# Tuning a nanobody against an anti-sigma factor antagonist

The target was an anti-sigma factor antagonist from Nitrospirota.

Target sequence: MVDVVVRSVKGATVVDLHGRLDYRARWQLKAVINQCCLTEPEHLIVNLEDVTFIDSAGLGFLVLAYLRFTGLKRRMTWIQPKGAMATVFDDLRLRELVPIFTTEQEALAIV

Starting nanobody: EVQLVESGGGLVQAGGSLRLSCVASGITSGLKYMAWYRQPPGNERDWVATIEGDRTGYADSVKGRFTVSRDNAKNTLYLQMNSLEPEDTATYYCWDRIRRIWGQGTLVTVSS

In silico complex, binder last:
């Protein structure tokens, strides 16, 4: 299961994801992304720092969320997981598609 | 194959300016997601500035004094450093965020 916390920080919306991003996470991720697509923040940050597991299904849901949200002409960035899960994000093609940062400080500072 | 080479470091008096360059070779995606970091003597690398497409961001300690820019025709990333202070003394590194490649670093020493 994934736990989701949504917060507002300096004009950005930050979505904190905790736990497991697998097939079972699809409903919670879809729900929060649907809400973000309705409110259309200028900058949406998906914070993956506390994600402890992600498989191909979970990654696929994140990429679809990215494409859907940025199709609204709004900006989304990700903060990569800590530790070993960060290696899932080593894919060059993924990093070319999505702006992925290591800290919230950096993600918030880029205007 | 892909290489980042920094230059422009040196000794400068407090209040002075320096312009660092980072020349990229072998890069096909351009300089779209690049950053500057610095490592003060005996400390960890600290984030300094990032360029993401047309956006830029700066650490609080350098905002207003440092400017990051790029020249895609020359495959070069720049860091203009003004009003330098002794605490800016560090080895400065450029970072290709897409490829996770560091340059070799260039030393900046700011004397009081």
């Amino acid at each position: 299961m994934v736990d989701v916390v949504v917060r507002s920080v300096k004009g950005a919306t930050v979505v904190d994801l905790h736990g497991r991003l697998d097939y079972r996470a699809r409903w919670q991720l879809k729900a929060v992304i649907n809400q973000c697509c309705l409110t259309e923040p200028e900058h949406l940050i998906v914070n993956l720092e506390d994600v402890t597991f992600i498989d191909s299904a979970g990654l696929g849901f994140l990429v679809l969320a990215y494409l859907r949200f940025t199709g609204l002409k709004r900006r989304m960035t990700w903060i990569q997981p800590k530790g070993a899960m960060a290696t899932v994000f080593d894919d060059l093609r993924l990093r070319e598609l999505v702006p992925i940062f290591t800290t919230e400080q950096e993600a918030l500072a880029i205007v | 194959e892909v290489q980042l080479v920094e230059s422009g470091g040196g000794l400068v008096q407090a209040g002075g300016s320096l312009r660092l360059s980072c020349v990229a070779s072998g890069i096909t995606s351009g300089l779209k997601y690049m950053a500057w970091y610095r490592q003060p003597p005996g400390n960890e690398r600290d984030w300094v500035a990032t360029i993401e497409g047309d956006r830029t961001g700066y650490a609080d300690s350098v905002k207003g004094r440092f400017t990051v820019s790029r020249d895609n025709a020359k495959n070069t990333l720049y860091l203009q450093m003004n009003s330098l202070e002794p605490e800016d003394t560090a080895t400065y590194y450029c970072w290709d965020r897409i490829r996770r490649i560091w340059g070799q670093g260039t030393l900046v020493t700011v004397s009081s």

Every structure and effect described here came from computational prediction, not from measurement.

## CDR2 and the target's C-terminus

The first design made the binder mutation G57Y (numbering is sequential along each chain), replacing a glycine that only grazed target A109 and I110. Predicted affinity decreased sharply. The nanobody could no longer be placed reliably, perhaps because there was no room for a ring.

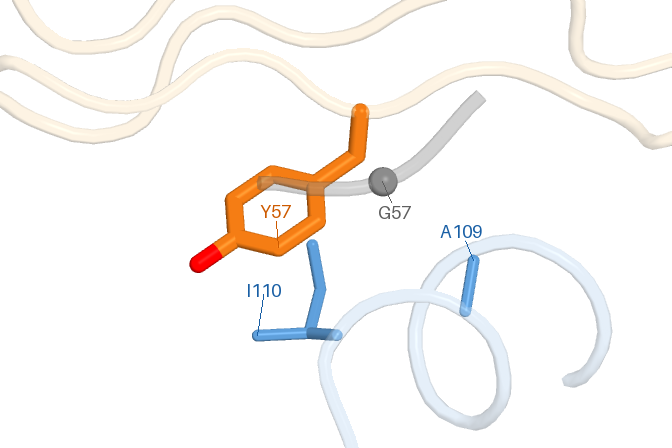
G57Y is shown beside target A109 and I110, with the old residue gray, the new one orange and target residues blue. Throughout, dashed lines are the polar contacts of just the one model drawn; the text goes by what most predictions agree on, which may be fewer bonds.

Next, R55I replaced a binder arginine that lay against target R75, I110 and V111, despite sharing the positive charge of R75. Computed binding went far down, and no dependable pose emerged. The arginine's reach may have mattered more than any repulsion.

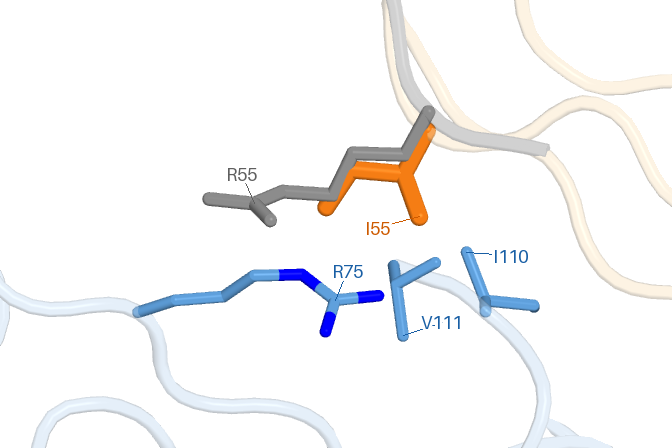
R55I is overlaid on the earlier pose near target R75, I110 and V111.

R55Y exchanged the same arginine for an aromatic residue. It was predicted to be strongly deleterious and left the binding mode unresolved. With a branched side chain and a ring both faring badly, the site seemed to prefer something flexible and polar.

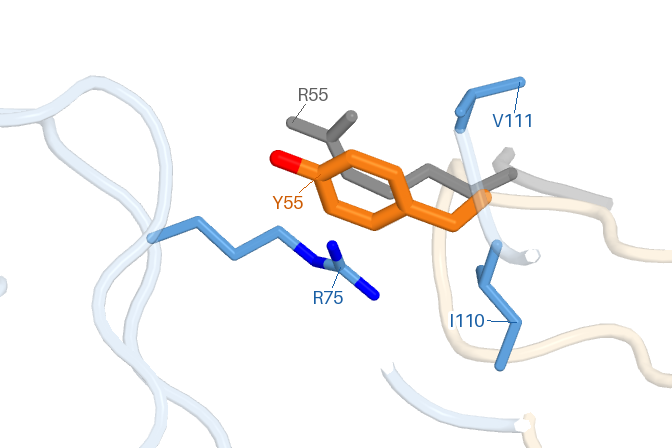
R55Y is superimposed on the earlier pose beside target R75, I110 and V111.

G57S put a small polar side chain on the glycine near target A109 and I110. Predicted affinity fell steeply, and the pose became uncertain. Since even serine was costly, the position may have required very close approach or a backbone conformation that glycine adopts most easily.

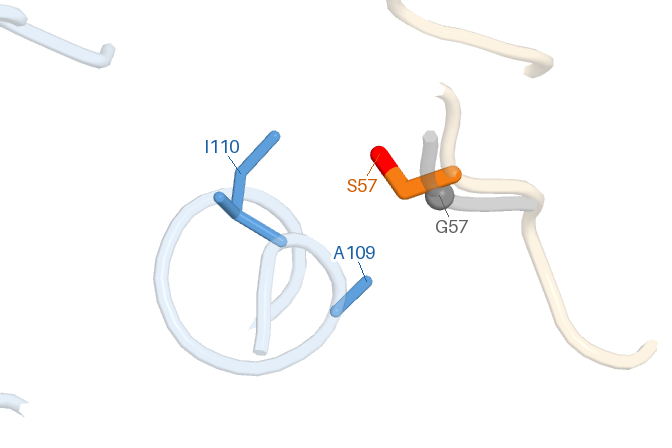
G57S appears with target A109 and I110.

## CDR2, CDR3 and the stretch from target L92 to F101

One design combined G57N, Y58F, I98L and R99H. Binder I98 had rested on target L92 and E96 and made a backbone hydrogen bond with R95. The others had only skimmed the target: G57 at A109 and I110, Y58 at A109, and R99 at L92 and R95. Computed binding dropped heavily, with no trustworthy complex to inspect. Losing G57 could have been enough, but the mutations were not separated.

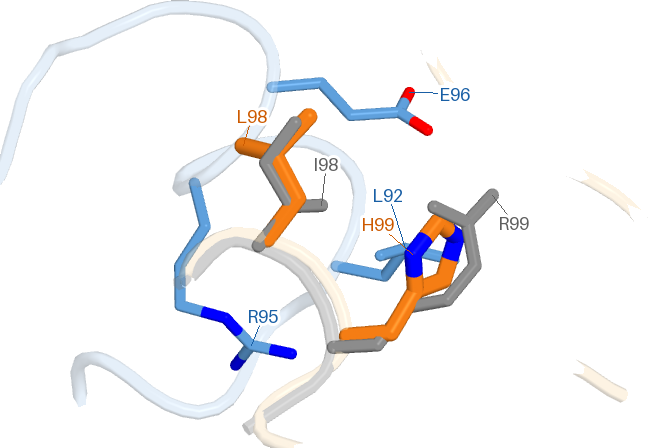
I98L and R99H are laid onto the earlier pose with target L92, R95 and E96.

Still on the starting sequence, E52Y replaced a glutamate that formed a salt bridge with target R75 and contacted P99, F101 and I110. Predicted affinity increased, and this became the working design. The tyrosine sat against target P99 and F101 without the salt bridge, suggesting that this nonpolar patch preferred an uncharged partner.

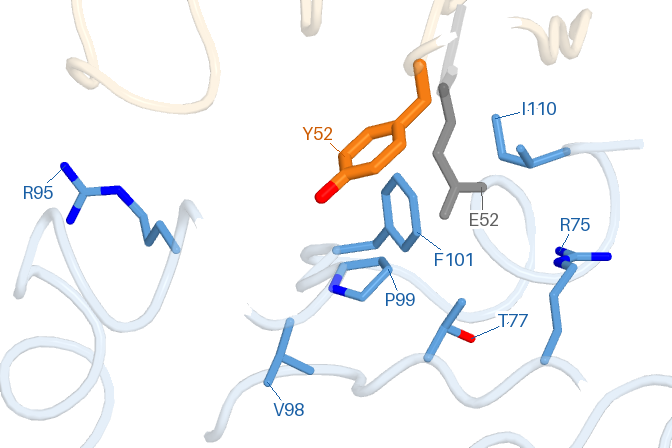
E52Y is shown among target residues including R75, P99, F101 and I110.

The following design introduced Y33Q, Y52L, R55Q and R97N. Binder Y33, in CDR1, had no consistent contact, Y52 touched target P99 and F101, and R55 touched target R75, I110 and V111. Binder R97 leaned on target F101 and formed a salt bridge with E106. The set was predicted to be beneficial, and all four mutations entered the working design.

Binder Q33 and N97 both hydrogen-bonded to the backbone of target I100. Binder L52 retained contact with target P99, and Q55 with target I110 and V111. Elsewhere, binder T50 gained packing against target E106, while binder I98 lost its backbone hydrogen bond with R95. Amide side chains pair well with exposed backbone, a plausible source of the gain, although no single mutation could be credited.

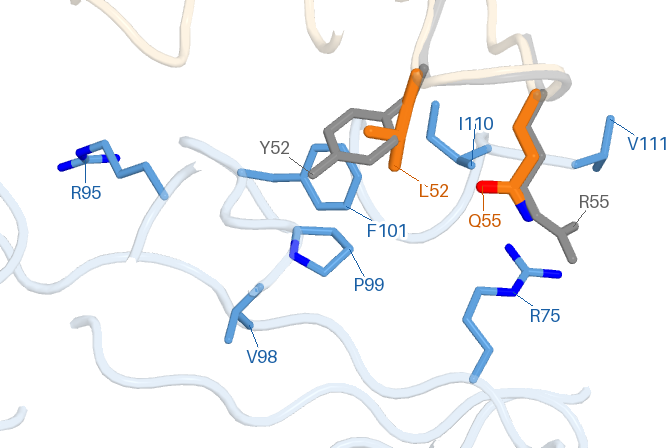
R55Q and Y52L appear with target residues including R75, P99, F101, I110 and V111.

L52F enlarged the leucine resting on target P99. Computed binding went down, so leucine stayed. The phenylalanine reached target F101 as well as P99, but binder Q33 switched its hydrogen bond from the backbone of target I100 to that of R95, and binder I98 stopped packing against R95. The added local contact apparently came at the cost of fit elsewhere.

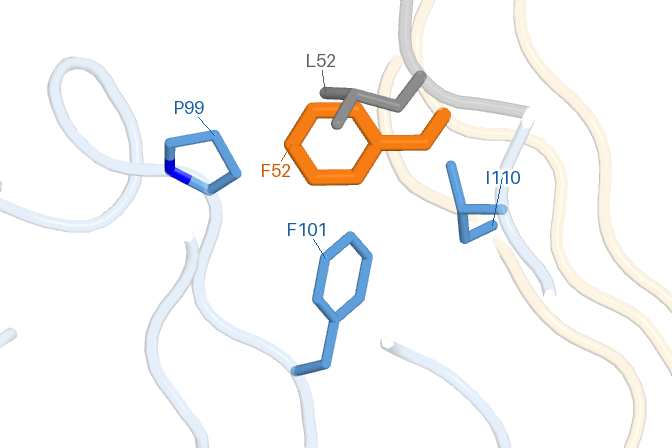
L52F is drawn beside target P99, F101 and I110.

Q55Y replaced the glutamine lying against target I110 and V111. The result was a large decrease in predicted affinity, with no credible placement of the nanobody. Tyrosine had now fared poorly here in two backgrounds, pointing to a local mismatch.

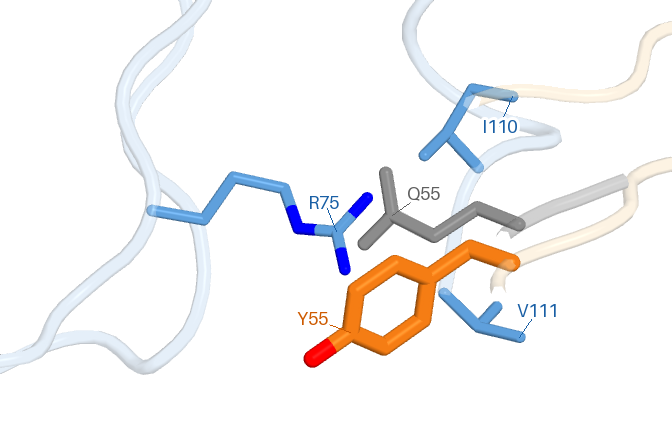
Q55Y is shown near target R75, I110 and V111.

## CDR1 and CDR3 around target R95 and E96

S29A removed the hydroxyl of a CDR1 serine that brushed target E96. The mutation was predicted to be neutral and was not kept. Alanine made no persistent contact, so this position probably contributed little.

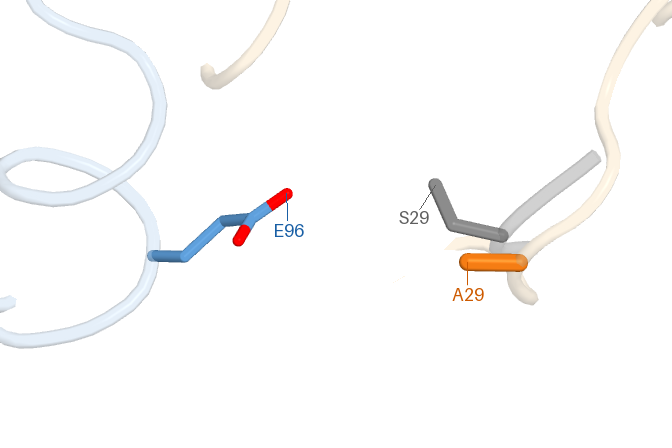
S29A appears beside target E96.

In CDR3, R100L replaced an arginine that hydrogen-bonded to target Q80 and lay against the similarly charged R95. Predicted affinity decreased. Leucine packed against target D90 and R95 but could not supply the hydrogen bond, which may have been worth more than relieving the repulsion.

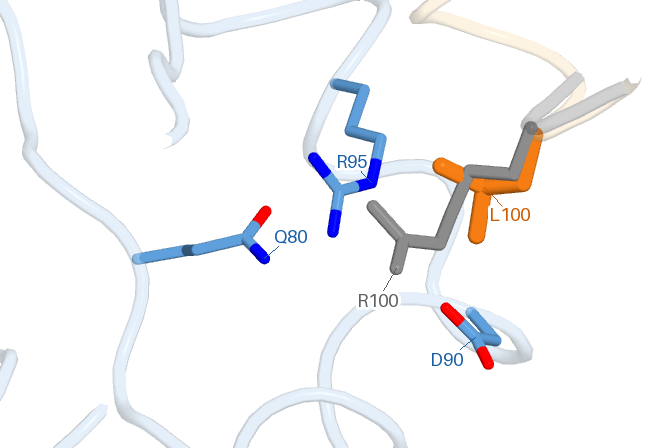
R100L is shown with target Q80, D90 and R95.

S29D, Y58H, N97G and R99G came together. Binder N97 had hydrogen-bonded to the backbone of target I100, while S29, Y58 and R99 lightly touched target E96, A109 and L92, respectively. Computed binding went down markedly. Binder G97 made a backbone hydrogen bond with target R95 instead, and R100 gained packing against target D90. Binder H58 still grazed A109, but D29 and G99 had no stable contacts. Losing the I100 bond and loosening CDR3 with two glycines were plausible causes, neither tested alone.

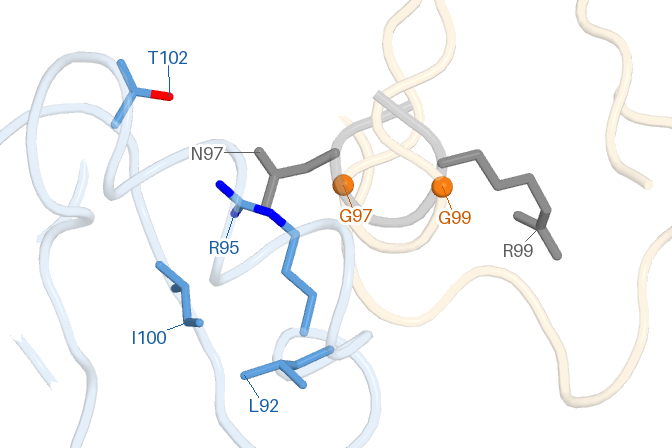
N97G and R99G are drawn with target L92, R95, I100 and T102.

Another design carried K32R, Q33W, G57W and R99Y. Binder K32 and Q33 had hydrogen-bonded to the backbones of target E96 and I100, respectively. Binder G57 just reached target A109 and I110, as R99 did target L92. This combination was predicted to be severely deleterious and gave no reliable pose. Tryptophan at 57 was a suspect, given the earlier glycine substitutions, though any of the four mutations could have contributed.

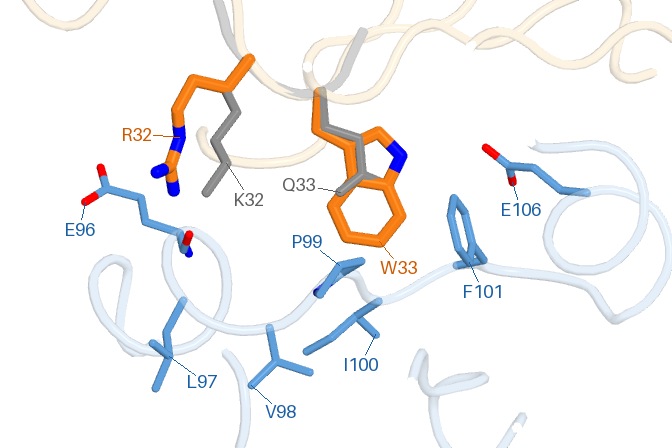
Q33W and K32R are overlaid on the earlier pose near target E96 through F101 and E106.

## Contacts with target V111 and R95

Q55R restored the original arginine where glutamine had touched target I110 and V111. Computed binding went up, and the mutation joined the working design. Arginine kept both contacts and again lay against target R75, so its extra packing seemed to outweigh the like charges. This also suggested that the earlier set containing R55Q had improved in spite of that mutation.

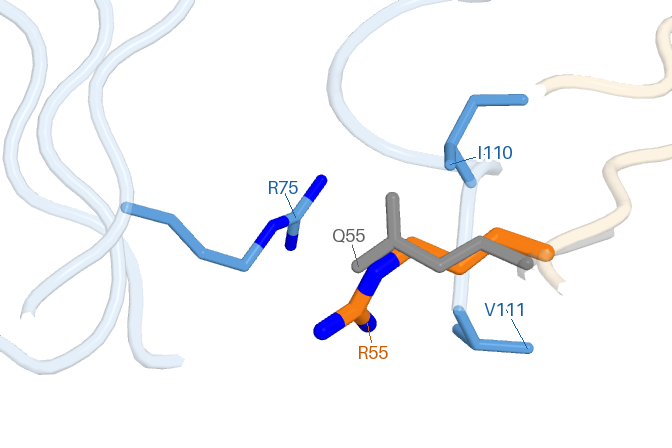
Q55R is shown with target R75, I110 and V111.

L52T, T56L, A59F and R100Y were then combined. In CDR2, L52 had rested on target P99, T56 had shared a backbone-to-backbone hydrogen bond with target V111, and A59 had skimmed target Q105. Binder R100 had engaged target Q80 and R95. Predicted affinity decreased greatly. The complex was too uncertain for its contacts to explain why.

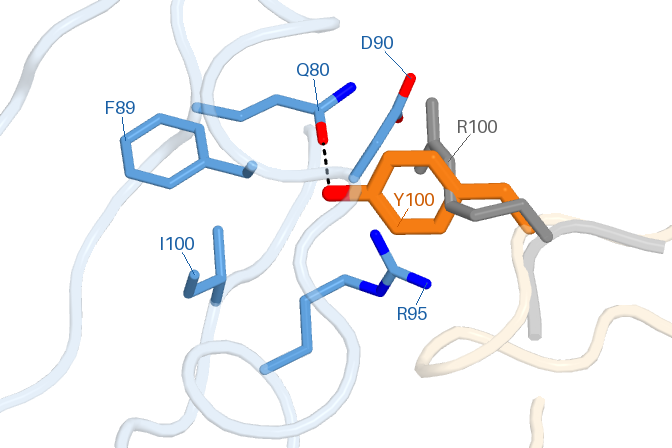
R100Y appears among target Q80, F89, D90, R95 and I100.

I98V shortened an isoleucine that sat against target R95 and E96. Computed binding was essentially unchanged, and the working design kept isoleucine. Valine retained only the R95 contact, implying that packing against E96 added little here.

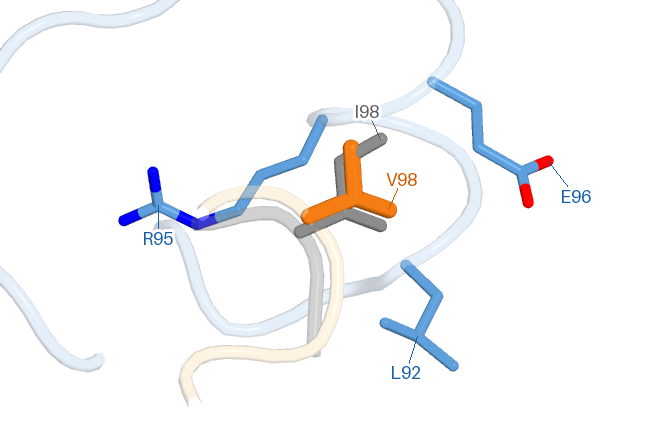
I98V is drawn near target L92, R95 and E96.

## The whole interface

The best design overall was the one produced by Q55R. It differed from the start by Y33Q, E52L and R97N, with much higher predicted affinity and a confidently modelled interface.

Final nanobody: EVQLVESGGGLVQAGGSLRLSCVASGITSGLKQMAWYRQPPGNERDWVATILGDRTGYADSVKGRFTVSRDNAKNTLYLQMNSLEPEDTATYYCWDNIRRIWGQGTLVTVSS

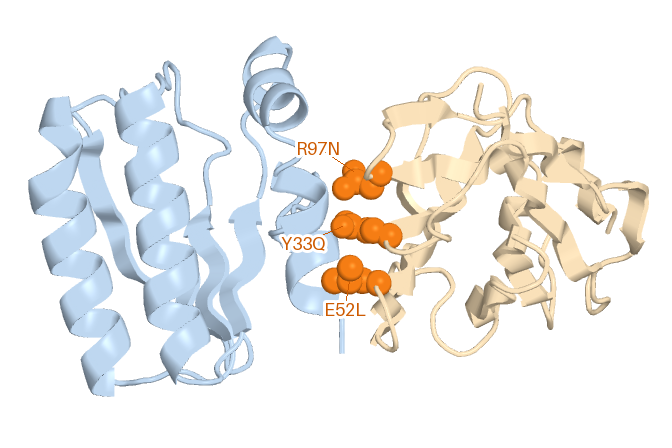
The final complex is shown with the target pale blue, the binder pale orange and the side chains that differ from the start as orange spheres.

The predictions favored a binder that met the target's exposed backbone with polar side chains: K32 at target E96, and the amides Q33 and N97 at target I100, although their separate contributions were not established. Beside target P99, they favored an uncharged residue at binder position 52, with leucine ahead of phenylalanine. Arginine did best at binder positions 55 and 100, even next to target arginines. Around the target's C-terminus, binder W47 packed against Q105, E106 and A109, while binder T50 hydrogen-bonded to E106 and the T56 backbone paired with that of V111. Binder position 98 accepted either isoleucine or valine, and position 29 either serine or alanine.

The predictions argued against replacing binder G57, putting isoleucine or tyrosine at 55, or removing an arginine merely because a like charge lay nearby. They did not require every salt bridge to be preserved, since the best design had given up those of both E52 and R97.